# A minibinder against a lipoate–protein ligase

The target is a lipoate–protein ligase from Thermoprotei, or possibly one domain of it. Enzymes of this family attach the cofactor lipoate to other proteins.

Target sequence: MHVLYSEKKMRKGLMRVKVETDEQRVIQSITITGDFFLLPEDALWKLEERLKGAKLERNEIIKKIEQVFEETGAIVVGSTPQEIAEVILEAREP

The binder is a helical miniprotein of 65 residues.

Starting design: MEFVRRLEARAGQMSPRLRRFFEEVVRRQRREAARGRGMSEDELRDVLREVFEAQGVDFDAFLAQ

Predicted starting complex, target first:
Amino acid sequence: MHVLYSEKKMRKGLMRVKVETDEQRVIQSITITGDFFLLPEDALWKLEERLKGAKLERNEIIKKIEQVFEETGAIVVGSTPQEIAEVILEAREP
Amino acid sequence: MEFVRRLEARAGQMSPRLRRFFEEVVRRQRREAARGRGMSEDELRDVLREVFEAQGVDFDAFLAQ
């Protein structure tokens, strides 16, 4: 089990990410926190659930995030789904 | 903040999704303001402008009506 962290100051808030992966870099859990605006409010929980079981690699992470945004009509103020993916992909061991 | 009350009075002119997002922003602002961490009026306007524009609504024009 690997525990990875990232944080990034976005235009409208700070985003922090904690990712737990197995040896194959499959996400076992992910926690996204900070003072950014993601609407609707339940989209964050749905994103965290959708990313469980995903491989921590660019194409799969972007695809999963975009699916949640399409399904919920979500917006992130001052950022993009792609930037969220970048914050996740930059996560590293402390 | 006077503009928030004016927008709330006009919630019926917002689409259901815009109204939901607007109300969520206002609820969070009021919660944080009660704890001394609310956004300034200018910051709140900027957030709401982006929310309205994401839904295809010109915020400044809507507010001016």

The site on the target consists mostly of loops. Phe37, Leu39, Pro40, Ile75 and Val77 form a nonpolar surface, bordered by the basic Arg11 and Lys12 and the acidic Asp35, Glu41 and Asp42. The binder lays its second and third helices across it.

All structures and changes in binding described here are computed, and none is measured. Each mutant is built on and compared with the template, the best design up to that point.

## Phe21 to Tyr, Asp42 to Glu and Arg49 to Lys

Binder Phe21, in the second helix, rests against the target's Leu39, Pro40 and Ile75. Binder Asp42 and Arg49, in the third, make no lasting contact. The mutant is predicted to bind better and becomes the template.

Tyr21 keeps the ring's contacts and adds hydrogen bonds to the backbone of target Thr72 and Gly73. Target Ile75 now meets binder Gln55 instead of Val51, while Glu42 and Lys49 stay clear. The new hydroxyl is a plausible source of the gain, though the substitutions are not tested separately.

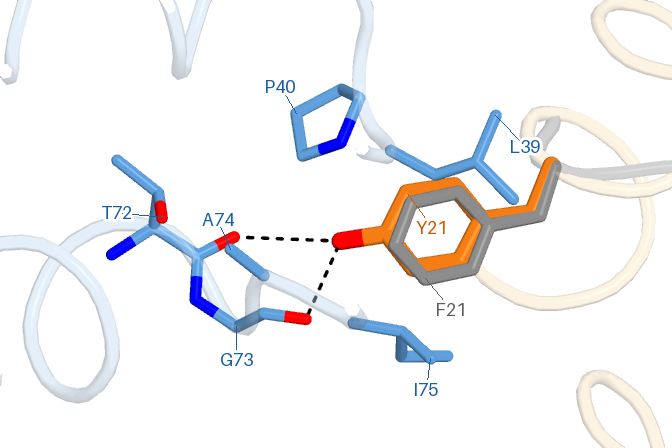
Phe21 to Tyr beside target Leu39, Pro40, Thr72, Gly73 and Ile75, with the old side chain gray, the new one orange and target residues blue. Only one of the repeated predictions is pictured each time, with dashes for its possible hydrogen bonds; the description keeps to bonds found in a majority of the models.

## Glu24 to Gln

Binder Glu24 touches target Pro40 and Glu41 and hydrogen-bonds to the Glu41 backbone, placing like charges close together. The calculation favors the substitution, and it is carried forward.

Gln24 retains the hydrogen bond and the packing against Glu41. An amide has nearly the shape of a carboxylate without its charge, so the gain probably comes from relieved repulsion.

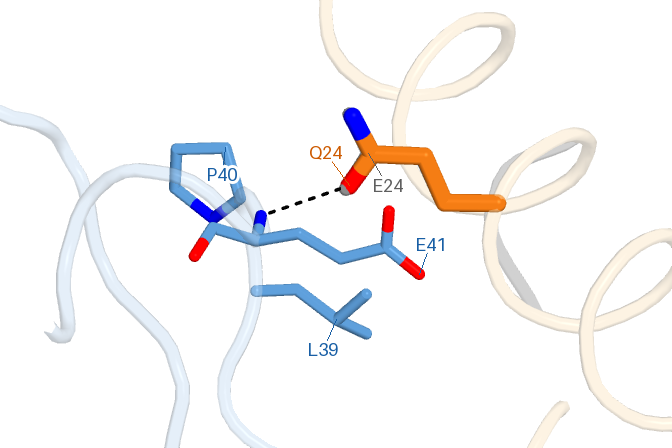
Glu24 to Gln beside target Leu39, Pro40 and Glu41.

## Arg17 to Ile

Binder Arg17, in the second helix, only grazes target Thr72 and Gly73. With isoleucine the modelled interaction gets weaker, and the template stands.

Ile17 makes no steady contact. So faint an original contact explains little, although arginine's charge or reach may contribute.

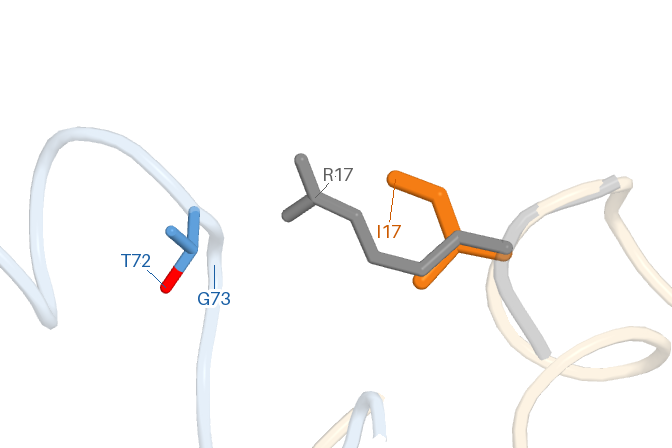
Arg17 to Ile near target Thr72 and Gly73.

## Arg28 to Phe, Glu50 to Met and Ala54 to Ile

Binder Arg28 hydrogen-bonds to the backbone of target Asp35 and Phe36 and lies against Phe37. Glu50 forms a salt bridge with target Arg11, touches Val77 and hydrogen-bonds to the Gly78 backbone. Ala54 meets target Ile75. The mutant is strongly disfavored by the calculation and is discarded.

No reliable binding mode emerges. Nonpolar side chains cannot replace the polar bonds of Arg28 and Glu50, which is a likely cause, but the blame cannot be apportioned.

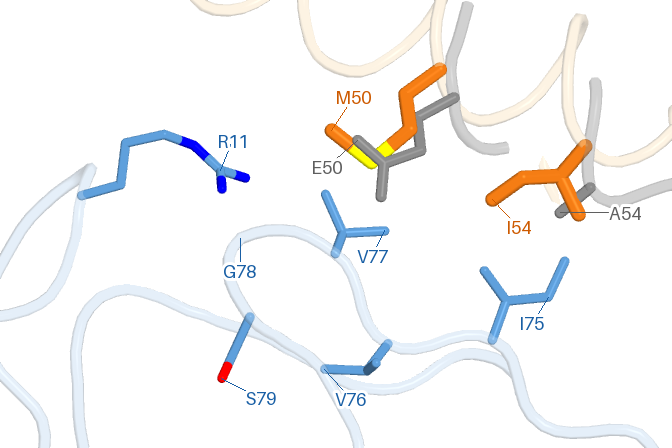
Glu50 to Met and Ala54 to Ile with target Arg11 and Ile75 through Ser79.

## Arg28 to Phe

Here binder Arg28, the partner of target Asp35, Phe36 and Phe37, is changed alone. Predicted binding is much worse, so arginine stays.

Phe28 still lies against Phe37, but the backbone hydrogen bonds are gone. A guanidinium group can both cover a ring and donate hydrogen bonds to carbonyl oxygens, and the second ability appears essential here.

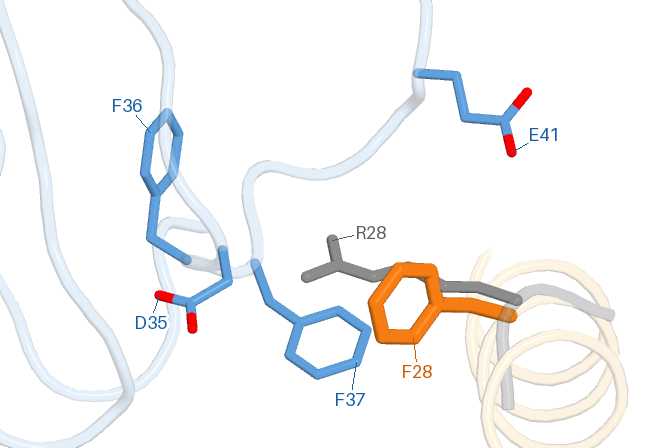
Arg28 to Phe with target Asp35, Phe36, Phe37 and Glu41.

## Arg17 to Gln, Gln24 to Glu and Ala54 to Gln

In the template, Arg17 skims target Thr72 and Gly73, Gln24 bonds to the Glu41 backbone, and Ala54 touches Ile75. The modelled interaction becomes far weaker, and none of the substitutions is kept.

Gln17 remains marginal, while Gln54 keeps Ile75 and gains a hydrogen bond to the backbone of target Val76. Glu24 keeps its bond and touches target Leu39, but again brings negative charge beside Glu41. Binder Tyr21 loses its bond to Thr72. The restored repulsion probably accounts for part of the loss.

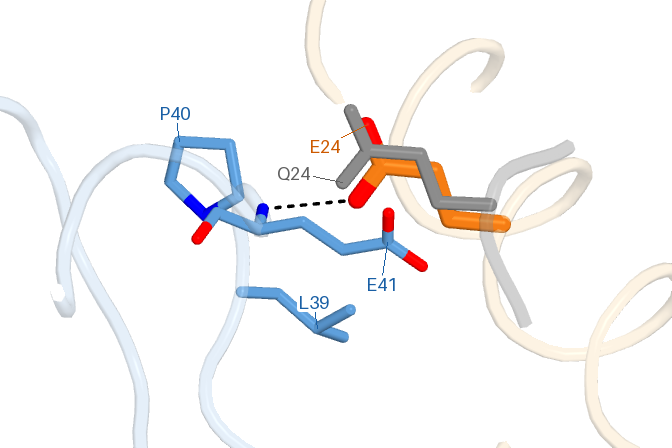
Gln24 to Glu beside target Leu39, Pro40 and Glu41.

## Arg17 to Glu, Val47 to Ile and Glu50 to Asp

Binder Val47, in the third helix, sits against target Phe37 and Val77. Glu50 reaches target Arg11, Val77 and Gly78, and Arg17 lies at the margin. This mutant is predicted to bind much worse and is dropped.

It has no dependable placement on the target. Charge reversal at 17, extra bulk at 47 and shorter reach at 50 could each contribute.

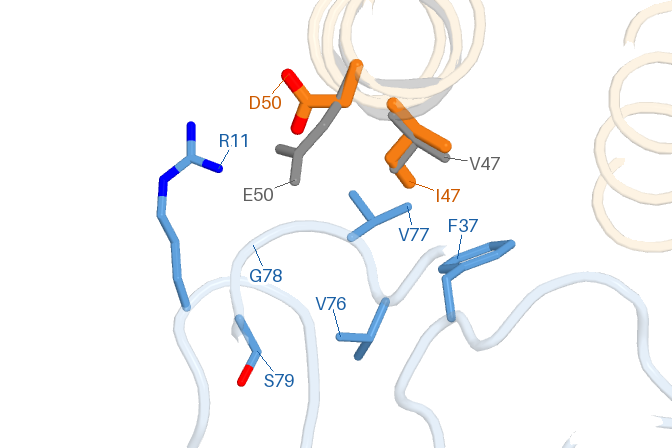
Glu50 to Asp and Val47 to Ile with target Arg11, Phe37, Val77 and Gly78.

## Met39 to Leu

Binder Met39, in the loop between the second and third helices, leans on target Phe37. The modelled interaction gets stronger with leucine, and this mutant becomes the template.

Binder Leu39 touches the same ring, so no new partner explains the gain. Leucine is less flexible than methionine and may give up less freedom on binding.

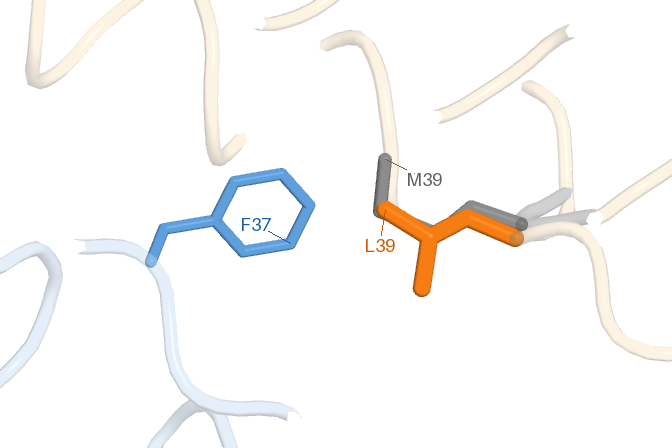
Binder Met39 to Leu beside target Phe37.

## Arg17 to His

Histidine replaces binder Arg17 at its glancing contact with target Thr72 and Gly73. The calculation strongly disfavors the change, and it is not adopted.

His17 has no lasting partner, although binder Arg27 gains a salt bridge with target Glu41. Histidine is shorter and mostly uncharged, which may matter, but the contacts do not explain so large a loss.

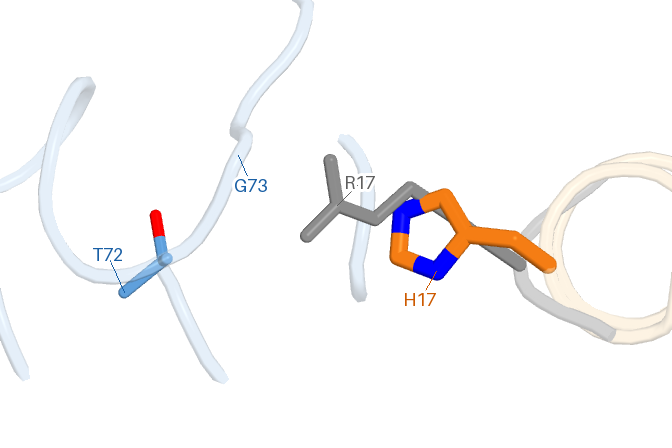
Arg17 to His near target Thr72 and Gly73.

## Val47 to Tyr

Binder Val47 fits against target Phe37 and Val77. With tyrosine, predicted binding is far worse, and valine is retained.

The binder finds no convincing position. A large, rigid ring probably cannot fit the space that valine occupies and holds the surfaces apart.

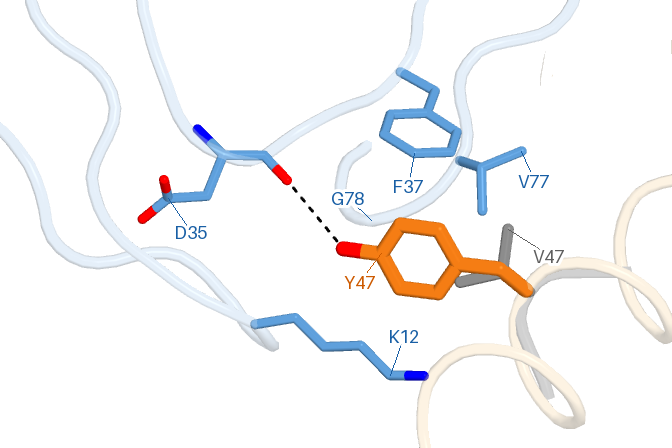
Val47 to Tyr with target Lys12, Asp35, Phe37, Val77 and Gly78.

## Arg27 to Gln

Binder Arg27 pairs with target Glu41 in the starting design but has no steady partner in the present template. Predicted binding is essentially unchanged, and the template is kept.

Gln27 also stays clear, while binder Arg31 forms a salt bridge with Glu41. That pairing seems interchangeable and of little consequence.

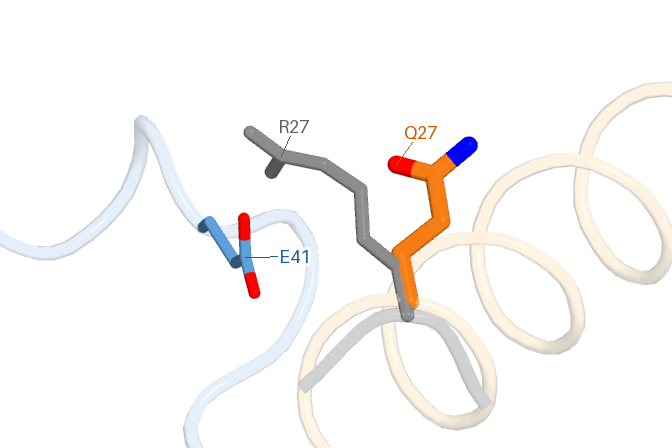
Arg27 to Gln near target Glu41.

## Met1 to Phe

Met1, at the binder's amino terminus, makes no steady contact with the target. The mutant is heavily disfavored by the calculation and is set aside.

Phe1 makes no contact either, so the interface offers no explanation.

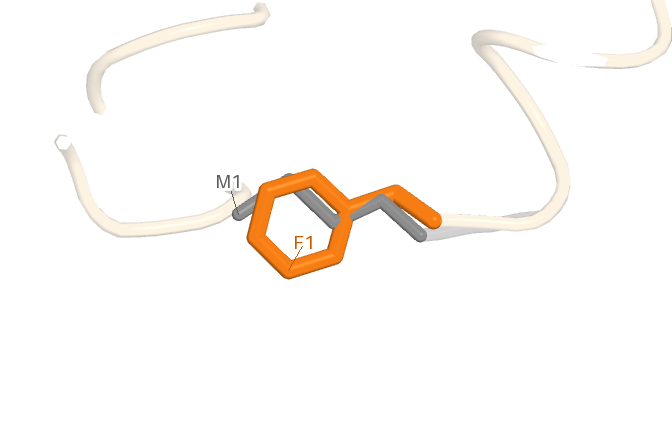
Met1 to Phe, with no target residue close enough to be drawn.

## Glu50 to Ala

Binder Glu50 pairs with target Arg11, bonds to the Gly78 backbone and touches Val77. Its alanine mutant is predicted to bind worse and goes no further.

Ala50 keeps only the Val77 contact. The carboxylate's salt bridge and hydrogen bond therefore seem to contribute beyond simple packing.

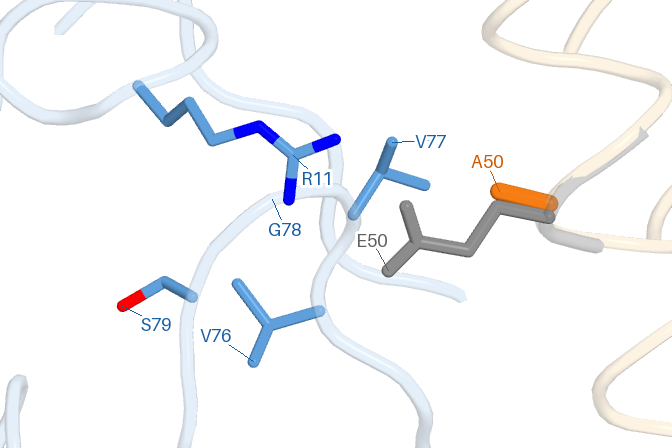
Glu50 to Ala with target Arg11 and Val76 through Ser79.

## Arg17 to Asn

A small amide takes the place of binder Arg17, which brushes target Thr72 and Gly73. The calculation disfavors it, and arginine remains.

Asn17 makes no steady contact, and binder Arg27 again pairs with target Glu41. Nonpolar, aromatic and polar replacements all fare worse, suggesting a role for length or positive charge that the contacts do not reveal.

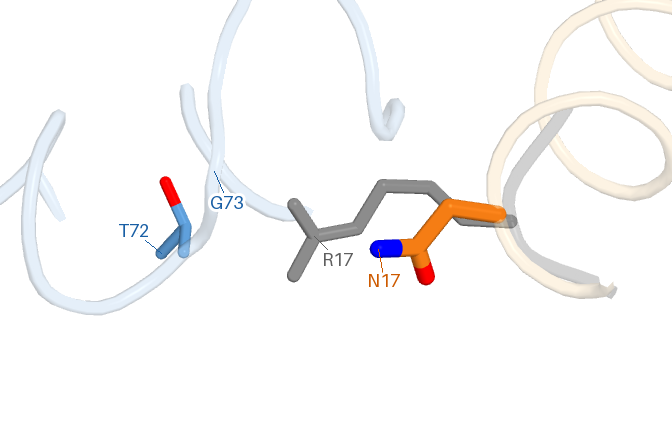
Arg17 to Asn near target Thr72 and Gly73.

## Gln55 to Ser

Binder Gln55, in the third helix, rests on target Ile75. The modelled interaction stays about the same, and the substitution is not carried forward.

Ser55 no longer reaches the target. The lost contact is probably dispensable because binder Tyr21 and Ala54 also cover Ile75.

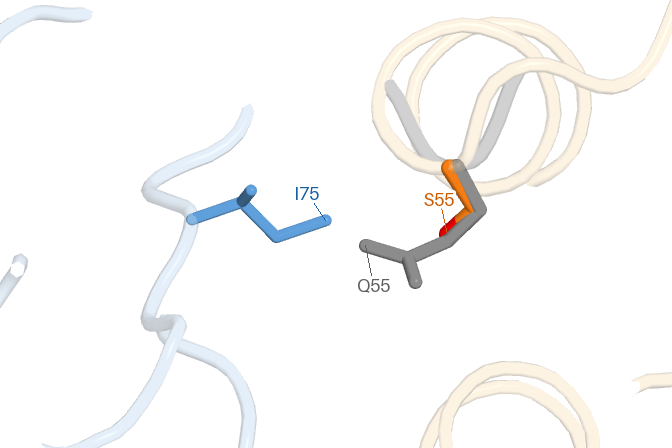
Gln55 to Ser beside target Ile75.

## Leu39 to Met, Val47 to Thr and Glu50 to Asp

Binder Leu39 and Val47 both touch target Phe37, Val47 and Glu50 meet Val77, and Glu50 also bonds to Arg11 and Gly78. The mutant is predicted to bind far worse, leaving the template in place.

Met39 and Thr47 still touch Phe37, but Thr47 loses Val77. Asp50 keeps Arg11 and Val77 but loses the Gly78 hydrogen bond, presumably for lack of reach. These conservative changes may add up, and one undoes the favored leucine.

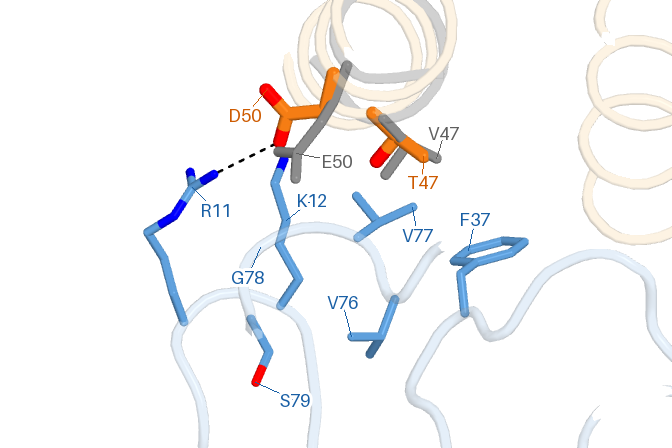
Glu50 to Asp and Val47 to Thr with target Arg11, Lys12, Phe37, Val77 and Gly78.

## Arg28 to Phe in the Leu39 template

Binder Arg28 still bonds to the backbone of target Asp35 and Phe36 and lies on Phe37. With phenylalanine, the modelled interaction again gets much weaker, and the mutant is rejected.

The binder shifts, and Phe28 touches target Asp35, Phe36, Phe37, Val77 and Gly78. Binder Arg20 trades target Asp42 for Glu41, and Gln24 gains a hydrogen bond to Glu41. However, Tyr21 loses its backbone bonds and binder Glu32 approaches the like-charged Asp35. Wider packing apparently cannot replace the bonds that hold the helix in register.

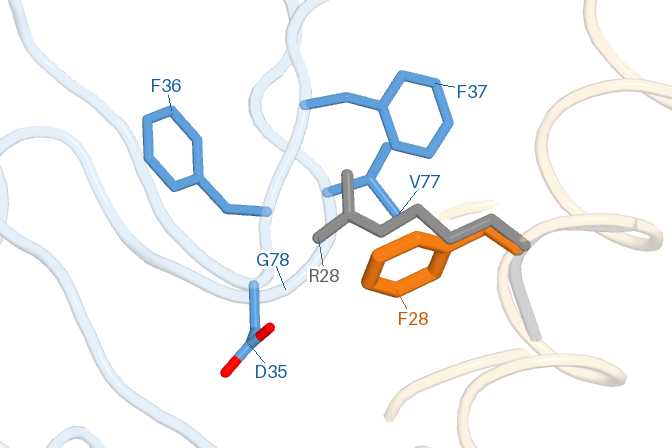
Arg28 to Phe with target Asp35, Phe36, Phe37, Val77 and Gly78, the old binder laid onto the new pose.

## Arg17 to His, Tyr21 to Lys and Gln55 to Val

Binder Tyr21 covers target Leu39, Pro40 and Ile75 and bonds to the Thr72 and Gly73 backbone. Arg17 grazes that same backbone stretch, and Gln55 touches Ile75. Predicted binding is worse, and the template holds.

Lys21 keeps Leu39, Ile75 and the Gly73 bond but loses Pro40 and Thr72, while His17 and Val55 make no steady contact. Lysine seems to imitate tyrosine only partly. Since His17 is strongly disfavored alone, however, the loss cannot be assigned to Lys21.

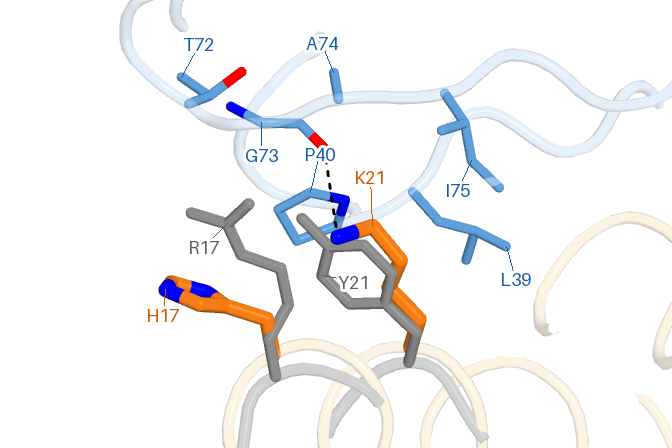
Tyr21 to Lys and Arg17 to His with target Leu39, Pro40 and Thr72 through Ile75.

## Arg20 to Phe, Tyr21 to Phe and Arg28 to Thr

Binder Arg20 lies on target Pro40 and forms a salt bridge with Asp42. Tyr21 bonds to the backbone of target Thr72 and Gly73, and Arg28 to that of Asp35 and Phe36. The calculation strongly disfavors the mutant, which is not kept.

No trustworthy complex results. Stripping polar anchors from both ends of the second helix's contact face is the likely cause, though their separate contributions are unresolved.

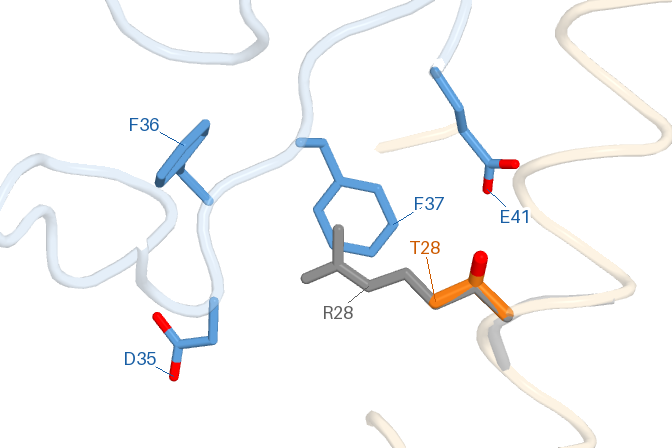
Arg28 to Thr with target Asp35, Phe36, Phe37 and Glu41, the mutant laid onto the earlier design's pose.

## What the target asks of a binder

The best design carries Phe21 to Tyr, Glu24 to Gln, Met39 to Leu, Asp42 to Glu and Arg49 to Lys. It is predicted to bind far better than the starting design, with a confidently modelled interface.

Final design: MEFVRRLEARAGQMSPRLRRYFEQVVRRQRREAARGRGLSEEELRDVLKEVFEAQGVDFDAFLAQ

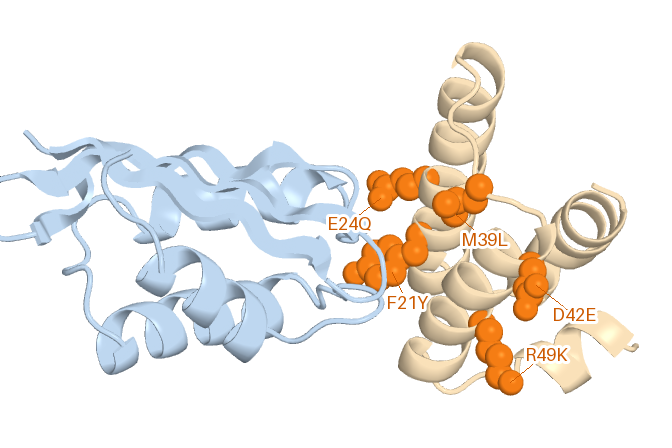
The final complex, with the target pale blue, the binder pale orange and the side chains that differ from the start as orange spheres.

The predictions favor a closely fitted nonpolar center. Binder Val25, Leu39 and Val47 surround target Phe37, while Tyr21, Val51 and Ala54 cover the patch formed by target Leu39 and Ile75. Leucine is preferred to methionine at binder position 39, and a compact side chain to a ring at 47.

Around that center, they favor polar groups that reach the target's exposed backbone: arginine at 28, glutamate at 50, neutral glutamine at 24 and probably tyrosine at 21. Binder Arg20 and Asp46 add salt bridges to target Asp42 and Lys12, though neither is tested alone. Positions 27 and 55 tolerate the polar replacements tried, whereas Arg17 and Met1 are best retained for reasons the contacts leave unclear.

The calculation argues against placing an acid beside target Glu41, shortening Glu50, crowding position 47, or trading backbone hydrogen bonds for more nonpolar surface.